The binder, a nanobody, covers a patch of bacterial acylphosphatase where a helix runs beside a β-strand, with a short loop joining the two. The helix offers small side chains flanked by a glutamate, a tryptophan and a histidine, while the strand offers backbone hydrogen bonds and some nonpolar surface.

Target sequence: MKVHWKITLLGKVQGVWFRKSTQHEARKLGLTGFVKNEKDGSVYIEVEGEEAAVSEFVAWCSHGPDLASVKNVSMTKSDLEGFNSFVIA

Starting nanobody: QWQLVESGGGLVQAGGSLRLSCTASGFTLTPIAMGWYRQTAGNEREWVAWISSGGTAWYADSVKGRFTISRDNAKNTVYLQMNSLKPEDTAVYYCAAVGYDRRTGKANRYWGQGTPVTVSS

Structure prediction before any mutation:
């Protein structure tokens, strides 16, 4: 079953290779979508794919790369968009 | 809604072992991820180990090869086996979980109260 999640990560999440690490993890899990830095210092992600793979991806995002300090994870389910790849936006 | 209860902390000599456990309760859904952080006085909480509902585990470099995280999804319980303990591992250990709330349609991070671990030299 394919799902779509909108994810916001707060904490020390910019300037720590989060976006590149996220793209790598998403591609490894066969997921599509995008990751971007927001002006408020957060990282925003939309991810789409098989529910089990998205669950593994969220588990990774909640700790992130070694230099990151994720303080808050917020995510909501949304309708499928049909992304073809996972990109840094 | 989520309650996380840690146990297993205590006083141990350097080189010794402890096993922490943490049980999530308050609703029937399995947490997406669970794990452990630790905090020393005057410092921010530090990530230690993390495990997905599918059993994939990640570790901080400082504990790789010494700590093992495992999970029993039927009991919503996560365990941290801490071997070869060092005085530097002295901290309050906090369980954390990421859980989906069907009422709000959101997933959030939840924290336990913490269990103190002291490693004497």
């Amino acid at each position: 079953m394919k799902v779509h999640w909108k994810i916001t990560l707060l904490g020390k999440v910019q300037g720590v290779w989060f976006r590149k690490s996220t793209q790598h993890e998403a591609r490894k899990l066969g997921l599509t979508g995008f990751v971007k830095n927001e002006k408020d210092g957060s990282v925003y992600i939309e991810v789409e794919g098989e529910e089990a793979a998205v669950s593994e991806f969220v588990a990774w995002c909640s700790h992130g790369p070694d230099l990151a300090s994720v303080k808050n994870v917020s995510m909501t389910k949304s309708d499928l968009e049909g992304f073809n790849s996972f990109v840094i936006a | 809604q989520w309650q996380l209860v840690e146990s297993g902390g205590g006083l141990v000599q350097a080189g010794g072992s402890l096993r922490l456990s943490c049980t999530a309760s308050g609703f029937t859904l399995t947490p997406i991820a669970m794990g452990w952080y630790r905090q020393t006085a005057g410092n921010e909480r530090e990530w230690v180990a993390w495990i997905s509902s599918g059993g994939t585990a990640w570790y901080a470099d400082s504990v790789k090869g010494r700590f093992t995280i495992s999970r029993d999804n039927a009991k919503n319980t996560v365990y941290l086996q801490m071997n070869s303990l060092k005085p530097e591992d002295t901290a309050v250990y906090y369980c954390a979980a990421v859980g989906y709330d069907r009422r709000t349609g959101k997933a959030n991070r939840y924290w336990g109260q913490g269990t103190p671990v002291t490693v004497s030299s």

All structures and outcomes here are computed predictions, and real binding may differ. Residues are numbered sequentially along each chain, without an antibody scheme.

At the start, the nanobody's CDR1 and CDR2 loops sit on the target helix between E56 and H63, and CDR3 reaches target W5 and M75. Each round edits the best design so far, called the parent.

Round 1 tries S52T/Y100A, and the predicted effect is strongly negative. In the parent, binder S52 hydrogen bonds to target E56, and binder Y100 rests against target W5. The variant cannot be placed reliably on the target, and this round cannot separate the two edits.

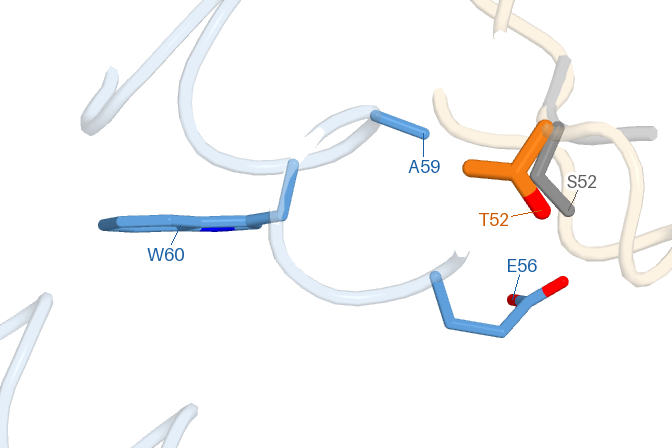
S52T laid onto the parent's pose near target E56, A59 and W60, with the old side chain gray, the new one orange and target residues blue. Here and below, any dashes link polar atoms that lie close in one sampled model; the discussion ignores those that don't recur across predictions.

Round 2 makes S52V alone and scores far below the parent, again without a dependable pose. Valine lacks the hydroxyl that bonds to target E56. Threonine has one, but both branch close to the backbone, so crowding may also matter.

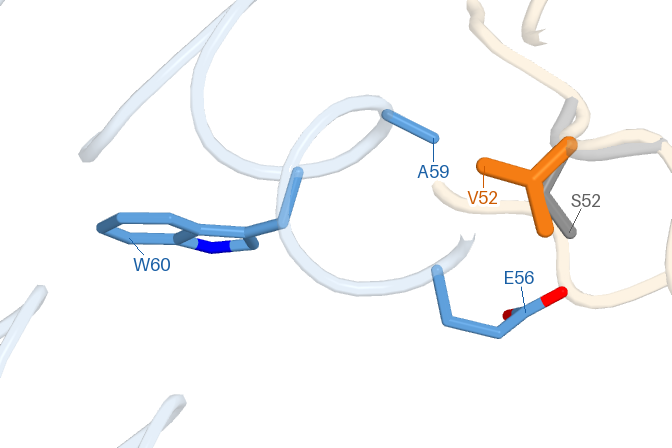
S52V laid onto the parent's pose, with target E56, A59 and W60.

W58K, in round 3, is a predicted loss. The tryptophan lies across target A59 and W60, whereas lysine finds no lasting partner. Binder W50 and S52 lose their hydrogen bonds as others form elsewhere, suggesting that the broad ring helps seat CDR2.

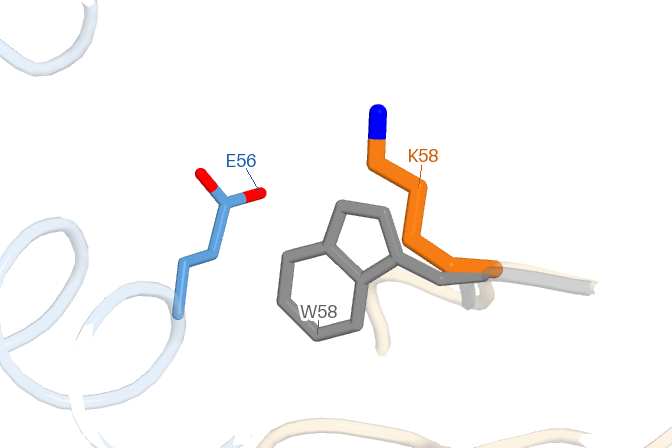
W58K near target E56, with the old binder laid onto the new pose.

Round 4 brings W50V, a large predicted gain. Valine gives up hydrogen bonds to target S62 and the A59 backbone but still touches H63. Binder Y37 now bonds to the target S62 backbone, the backbone of binder R45 bonds to target S69, and binder V98 meets target V73. A smaller side chain probably lets this whole face settle closer. The variant becomes the parent.

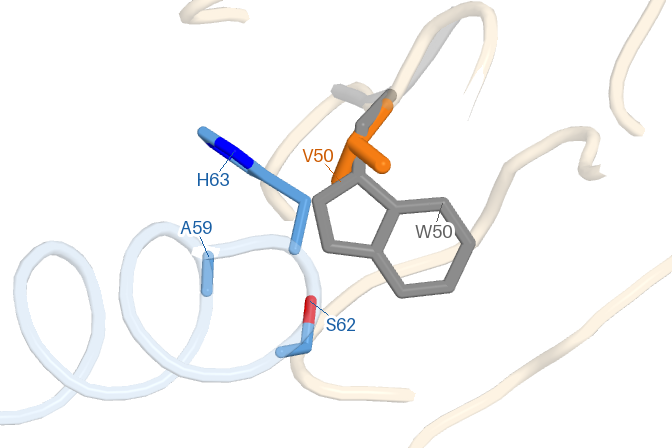
W50V beside target A59, S62 and H63.

In round 5, G105A scores level with the parent and is not kept. This position bonds to target K77 backbone to backbone, which alanine does just as glycine does.

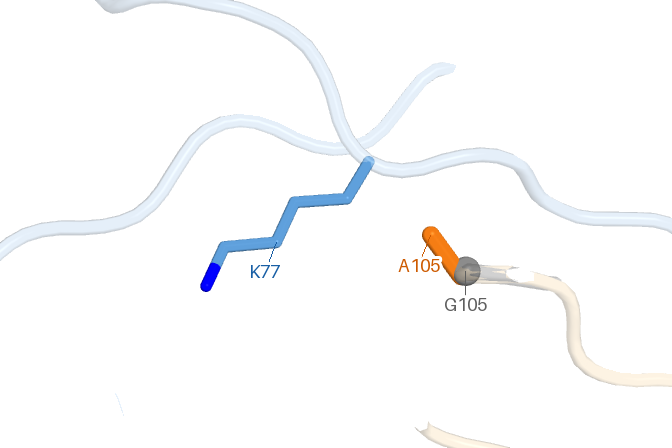
G105A next to target K77.

Round 6, V50Y, is computed to be strongly unfavorable. Tyrosine touches target S62 as well as H63, but binder I32 loses contact with target S55. The ring may prop the surfaces apart, as the original tryptophan seems to.

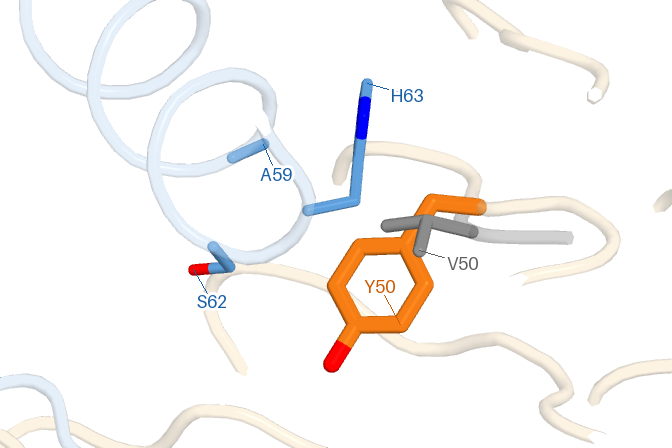
V50Y with target A59, S62 and H63.

With V50W/W58N, round 7 is expected to give a much weaker binder. The restored tryptophan presses on target S62 and H63, while asparagine only grazes H63 where binder W58 covered A59, W60 and H63. The contacts that binder R45 and V98 gained in round 4 vanish. Earlier rounds make both edits plausible contributors.

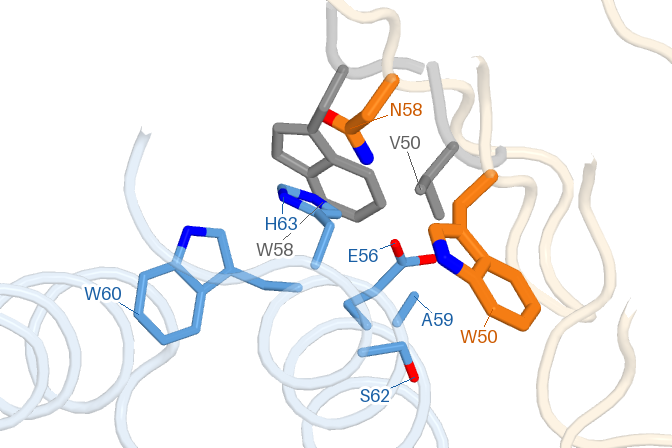
V50W/W58N among target E56, A59, W60, S62 and H63.

Round 8 tests G105L, and the predicted effect is neutral. The backbone bond to target K77 survives, though binder V98 slips off target V73. Position 105 seems to have room for a side chain but little use for one, and glycine stays.

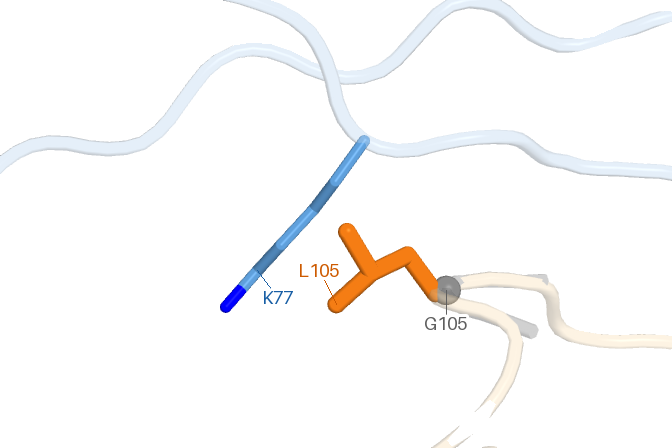
G105L next to target K77.

A33I, in round 9, is a large predicted loss. The parent's alanine fits against target A59, and the variant has no trustworthy placement. A gap suited to a methyl group is probably too tight for isoleucine.

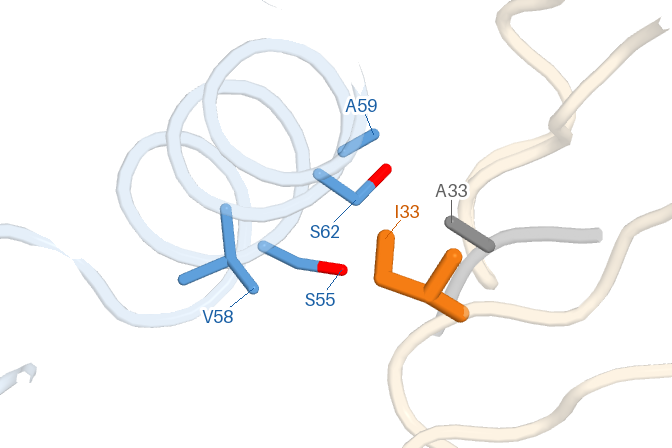
A33I facing target S55, V58, A59 and S62.

Round 10 introduces R109M, which is computed to be favorable. Arginine touches target S62 and hydrogen bonds to the backbones of S62 and V70. Methionine drops these contacts but keeps the packing against target N72 and V73 and the backbone pairing with V73. It may fill the space without the cost of stripping water from a charged group. R109M joins W50V in the parent.

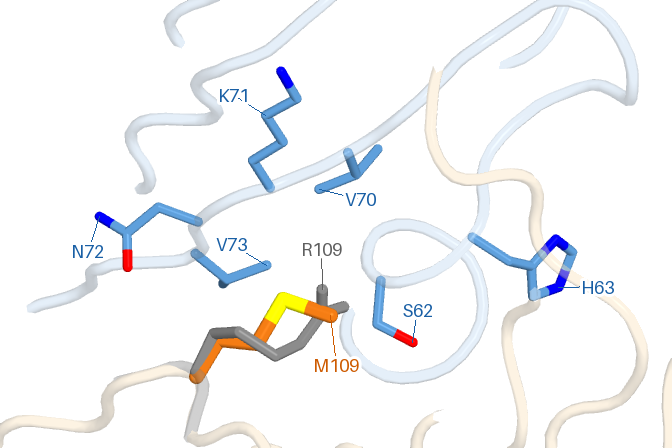
R109M amid target S62, H63, V70, K71, N72 and V73.

In round 11, S53D leaves the prediction essentially unchanged. Serine only brushes target S55, so little seems lost when aspartate makes no stable contact. Binder I32 picks up target W5, but the edit is not retained.

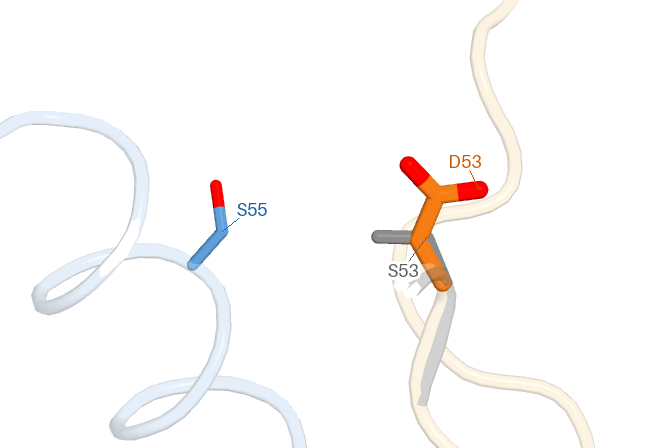
S53D near target S55.

Y100R, in round 12, scores about the same as the parent. Tyrosine lies against target W5 and K77, while arginine merely skims E51, and binder V98 leaves target V73. The ring appears dispensable, though the parent keeps it.

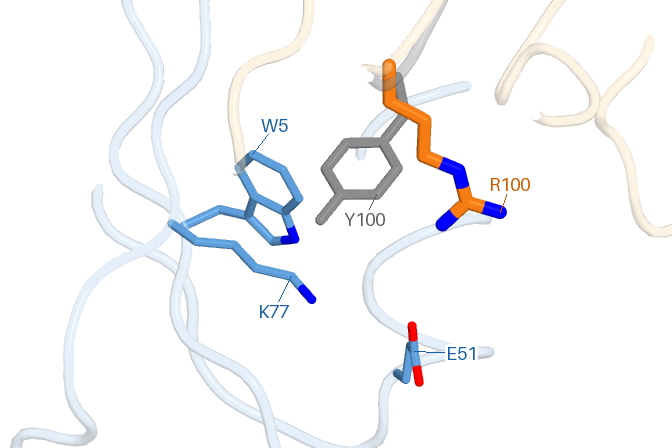
Y100R with target W5, E51 and K77.

Round 13 makes A107V, with no clear predicted gain or loss. Valine preserves the packing and backbone bond with target M75 and also reaches W5. Meanwhile binder Y100 loses target W5, and binder G105 loses its bond to target K77. The changes may cancel, and alanine remains.

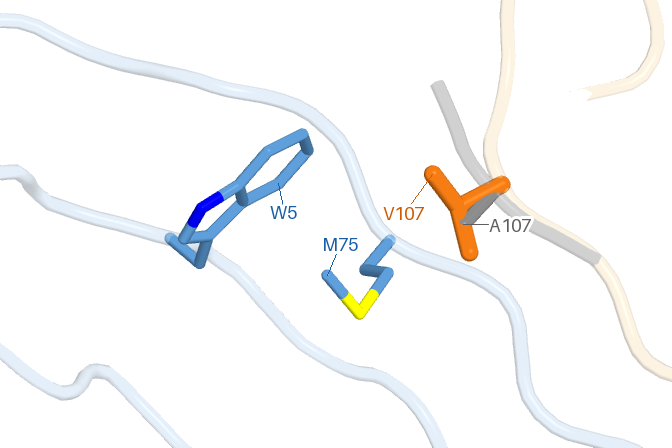
A107V beside target W5 and M75.

Round 14 pairs S53R/Y100E, and the predicted effect is positive. Arginine turns a glancing contact with target S55 into a hydrogen bond. Glutamate stays against target W5 and forms a salt bridge with K77. Binder A107 also gains target W5, while binder V98 loses target V73. Both new polar contacts make chemical sense, but neither edit is tested alone, so they share the credit and enter the parent together.

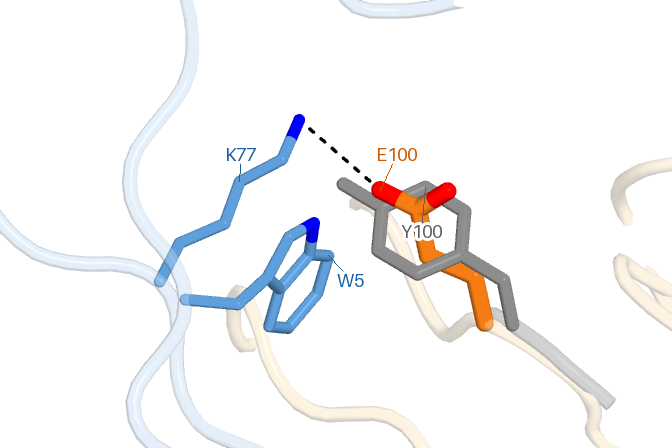
Y100E with target W5 and K77.

E100D, in round 15, is computed to be neutral and is set aside. The shorter aspartate holds neither target W5 nor K77, and binder R53 loses its bond to target S55. The contacts do not explain why this costs so little.

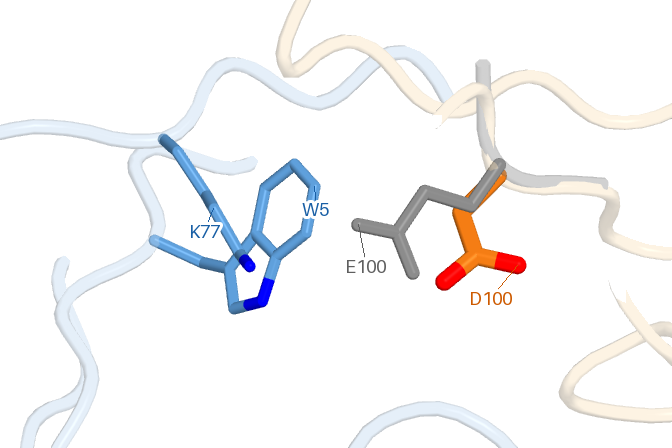
E100D with target W5 and K77.

In round 16, T56H scores on a par with the parent. Threonine hydrogen bonds to target E56, which histidine hardly reaches. That bond looks expendable, perhaps because binder S52 still engages the same glutamate. The parent stands.

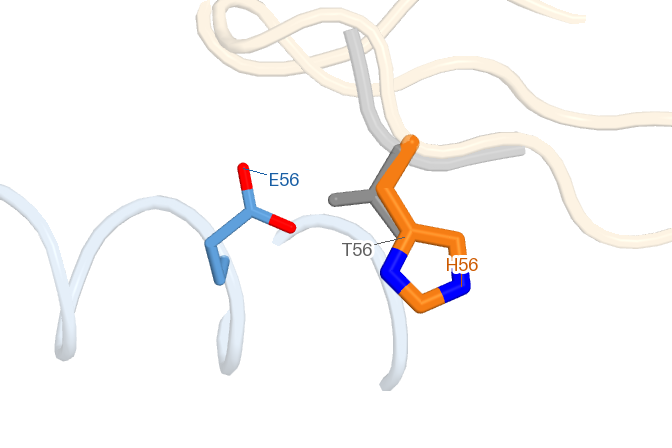
T56H near target E56.

Round 17 tries I32F, which is expected to make a much weaker binder. Isoleucine nestles against target S55 and V58, but phenylalanine finds no settled contact, probably because its rigid ring fits the spot poorly. New contacts, from binder V50 to target A59 and from binder R53 to target E51 and S55, do not compensate.

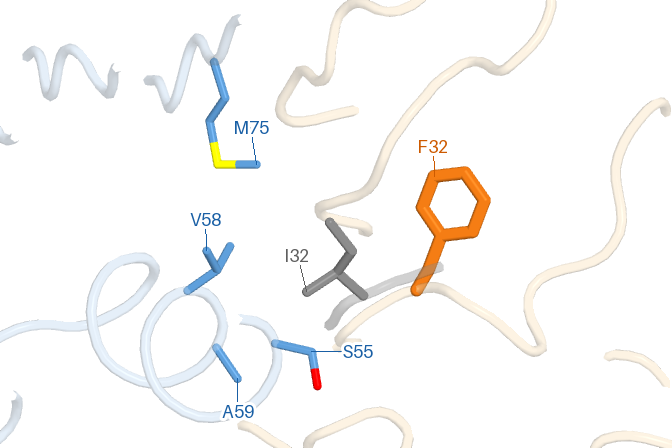
I32F among target S55, V58, A59 and M75.

E100K reverses a charge in round 18, with little predicted effect, and is not adopted. The contact with target W5 and the salt bridge to K77 disappear, as does the backbone bond from binder G105, while binder N108 gains target S74. As in round 15, the salt bridge seems unnecessary.

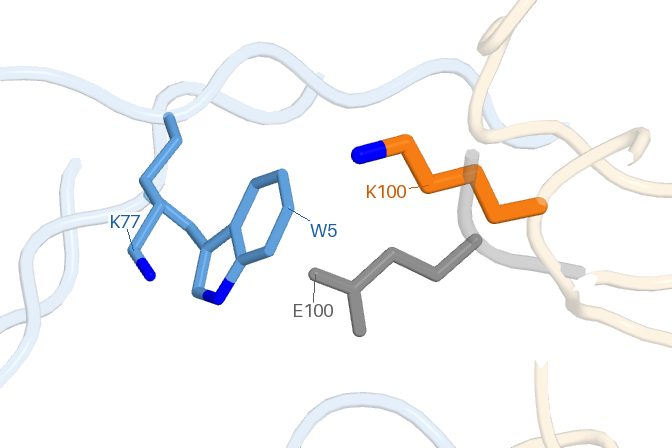
E100K with target W5 and K77.

Round 19 combines S52I/K106W and scores far below the parent. Tryptophan sits more fully against target M75 and T76 than lysine does, but isoleucine cannot hydrogen bond to target E56 and only skirts the helix. Despite some new contacts elsewhere, binder V50, R53 and T56 lose target H63, S55 and E56, respectively. S52I is the likelier cause given round 2, though it is not isolated here.

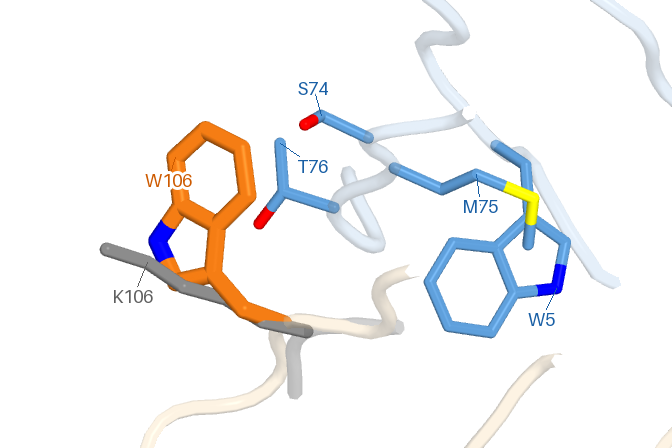
K106W beside target W5, S74, M75 and T76.

The best design overall is the round 14 variant, carrying W50V/S53R/Y100E/R109M. It scores far above the start, and its interface is predicted with confidence.

Final nanobody: QWQLVESGGGLVQAGGSLRLSCTASGFTLTPIAMGWYRQTAGNEREWVAVISRGGTAWYADSVKGRFTISRDNAKNTVYLQMNSLKPEDTAVYYCAAVGEDRRTGKANMYWGQGTPVTVSS

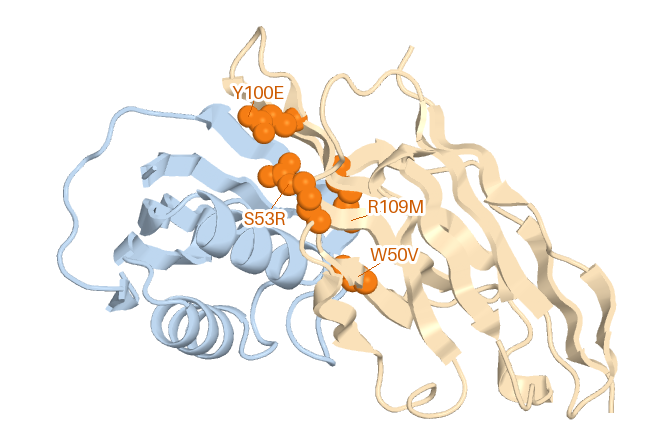
The whole final complex, with the target pale blue, the binder pale orange and side chains that differ from the start as orange spheres.

Against this target, the predictions favor a close fit along the helix above all. On the binder, that means isoleucine at 32 against target S55 and V58, a tiny alanine at 33 against A59, a compact valine at 50 against H63, and serine at 52 bonding to E56. A broad aromatic suits binder position 58, where it spans target A59, W60 and H63.

Along the strand, the favored design pairs binder positions 105, 107 and 109 with the backbone of target K77, M75 and V73, and uncharged methionine is preferred to arginine at 109. Binder R53 and E100 are favored as a pair, although positions 53, 56, 100, 105 and 107 all tolerate the single edits tried.

The predictions argue against aromatic rings at binder positions 32 and 50, bulk at 33, branched side chains at 52, and removing the ring at 58. At position 50 in particular, they favor a side chain that fits over a larger one that makes more hydrogen bonds.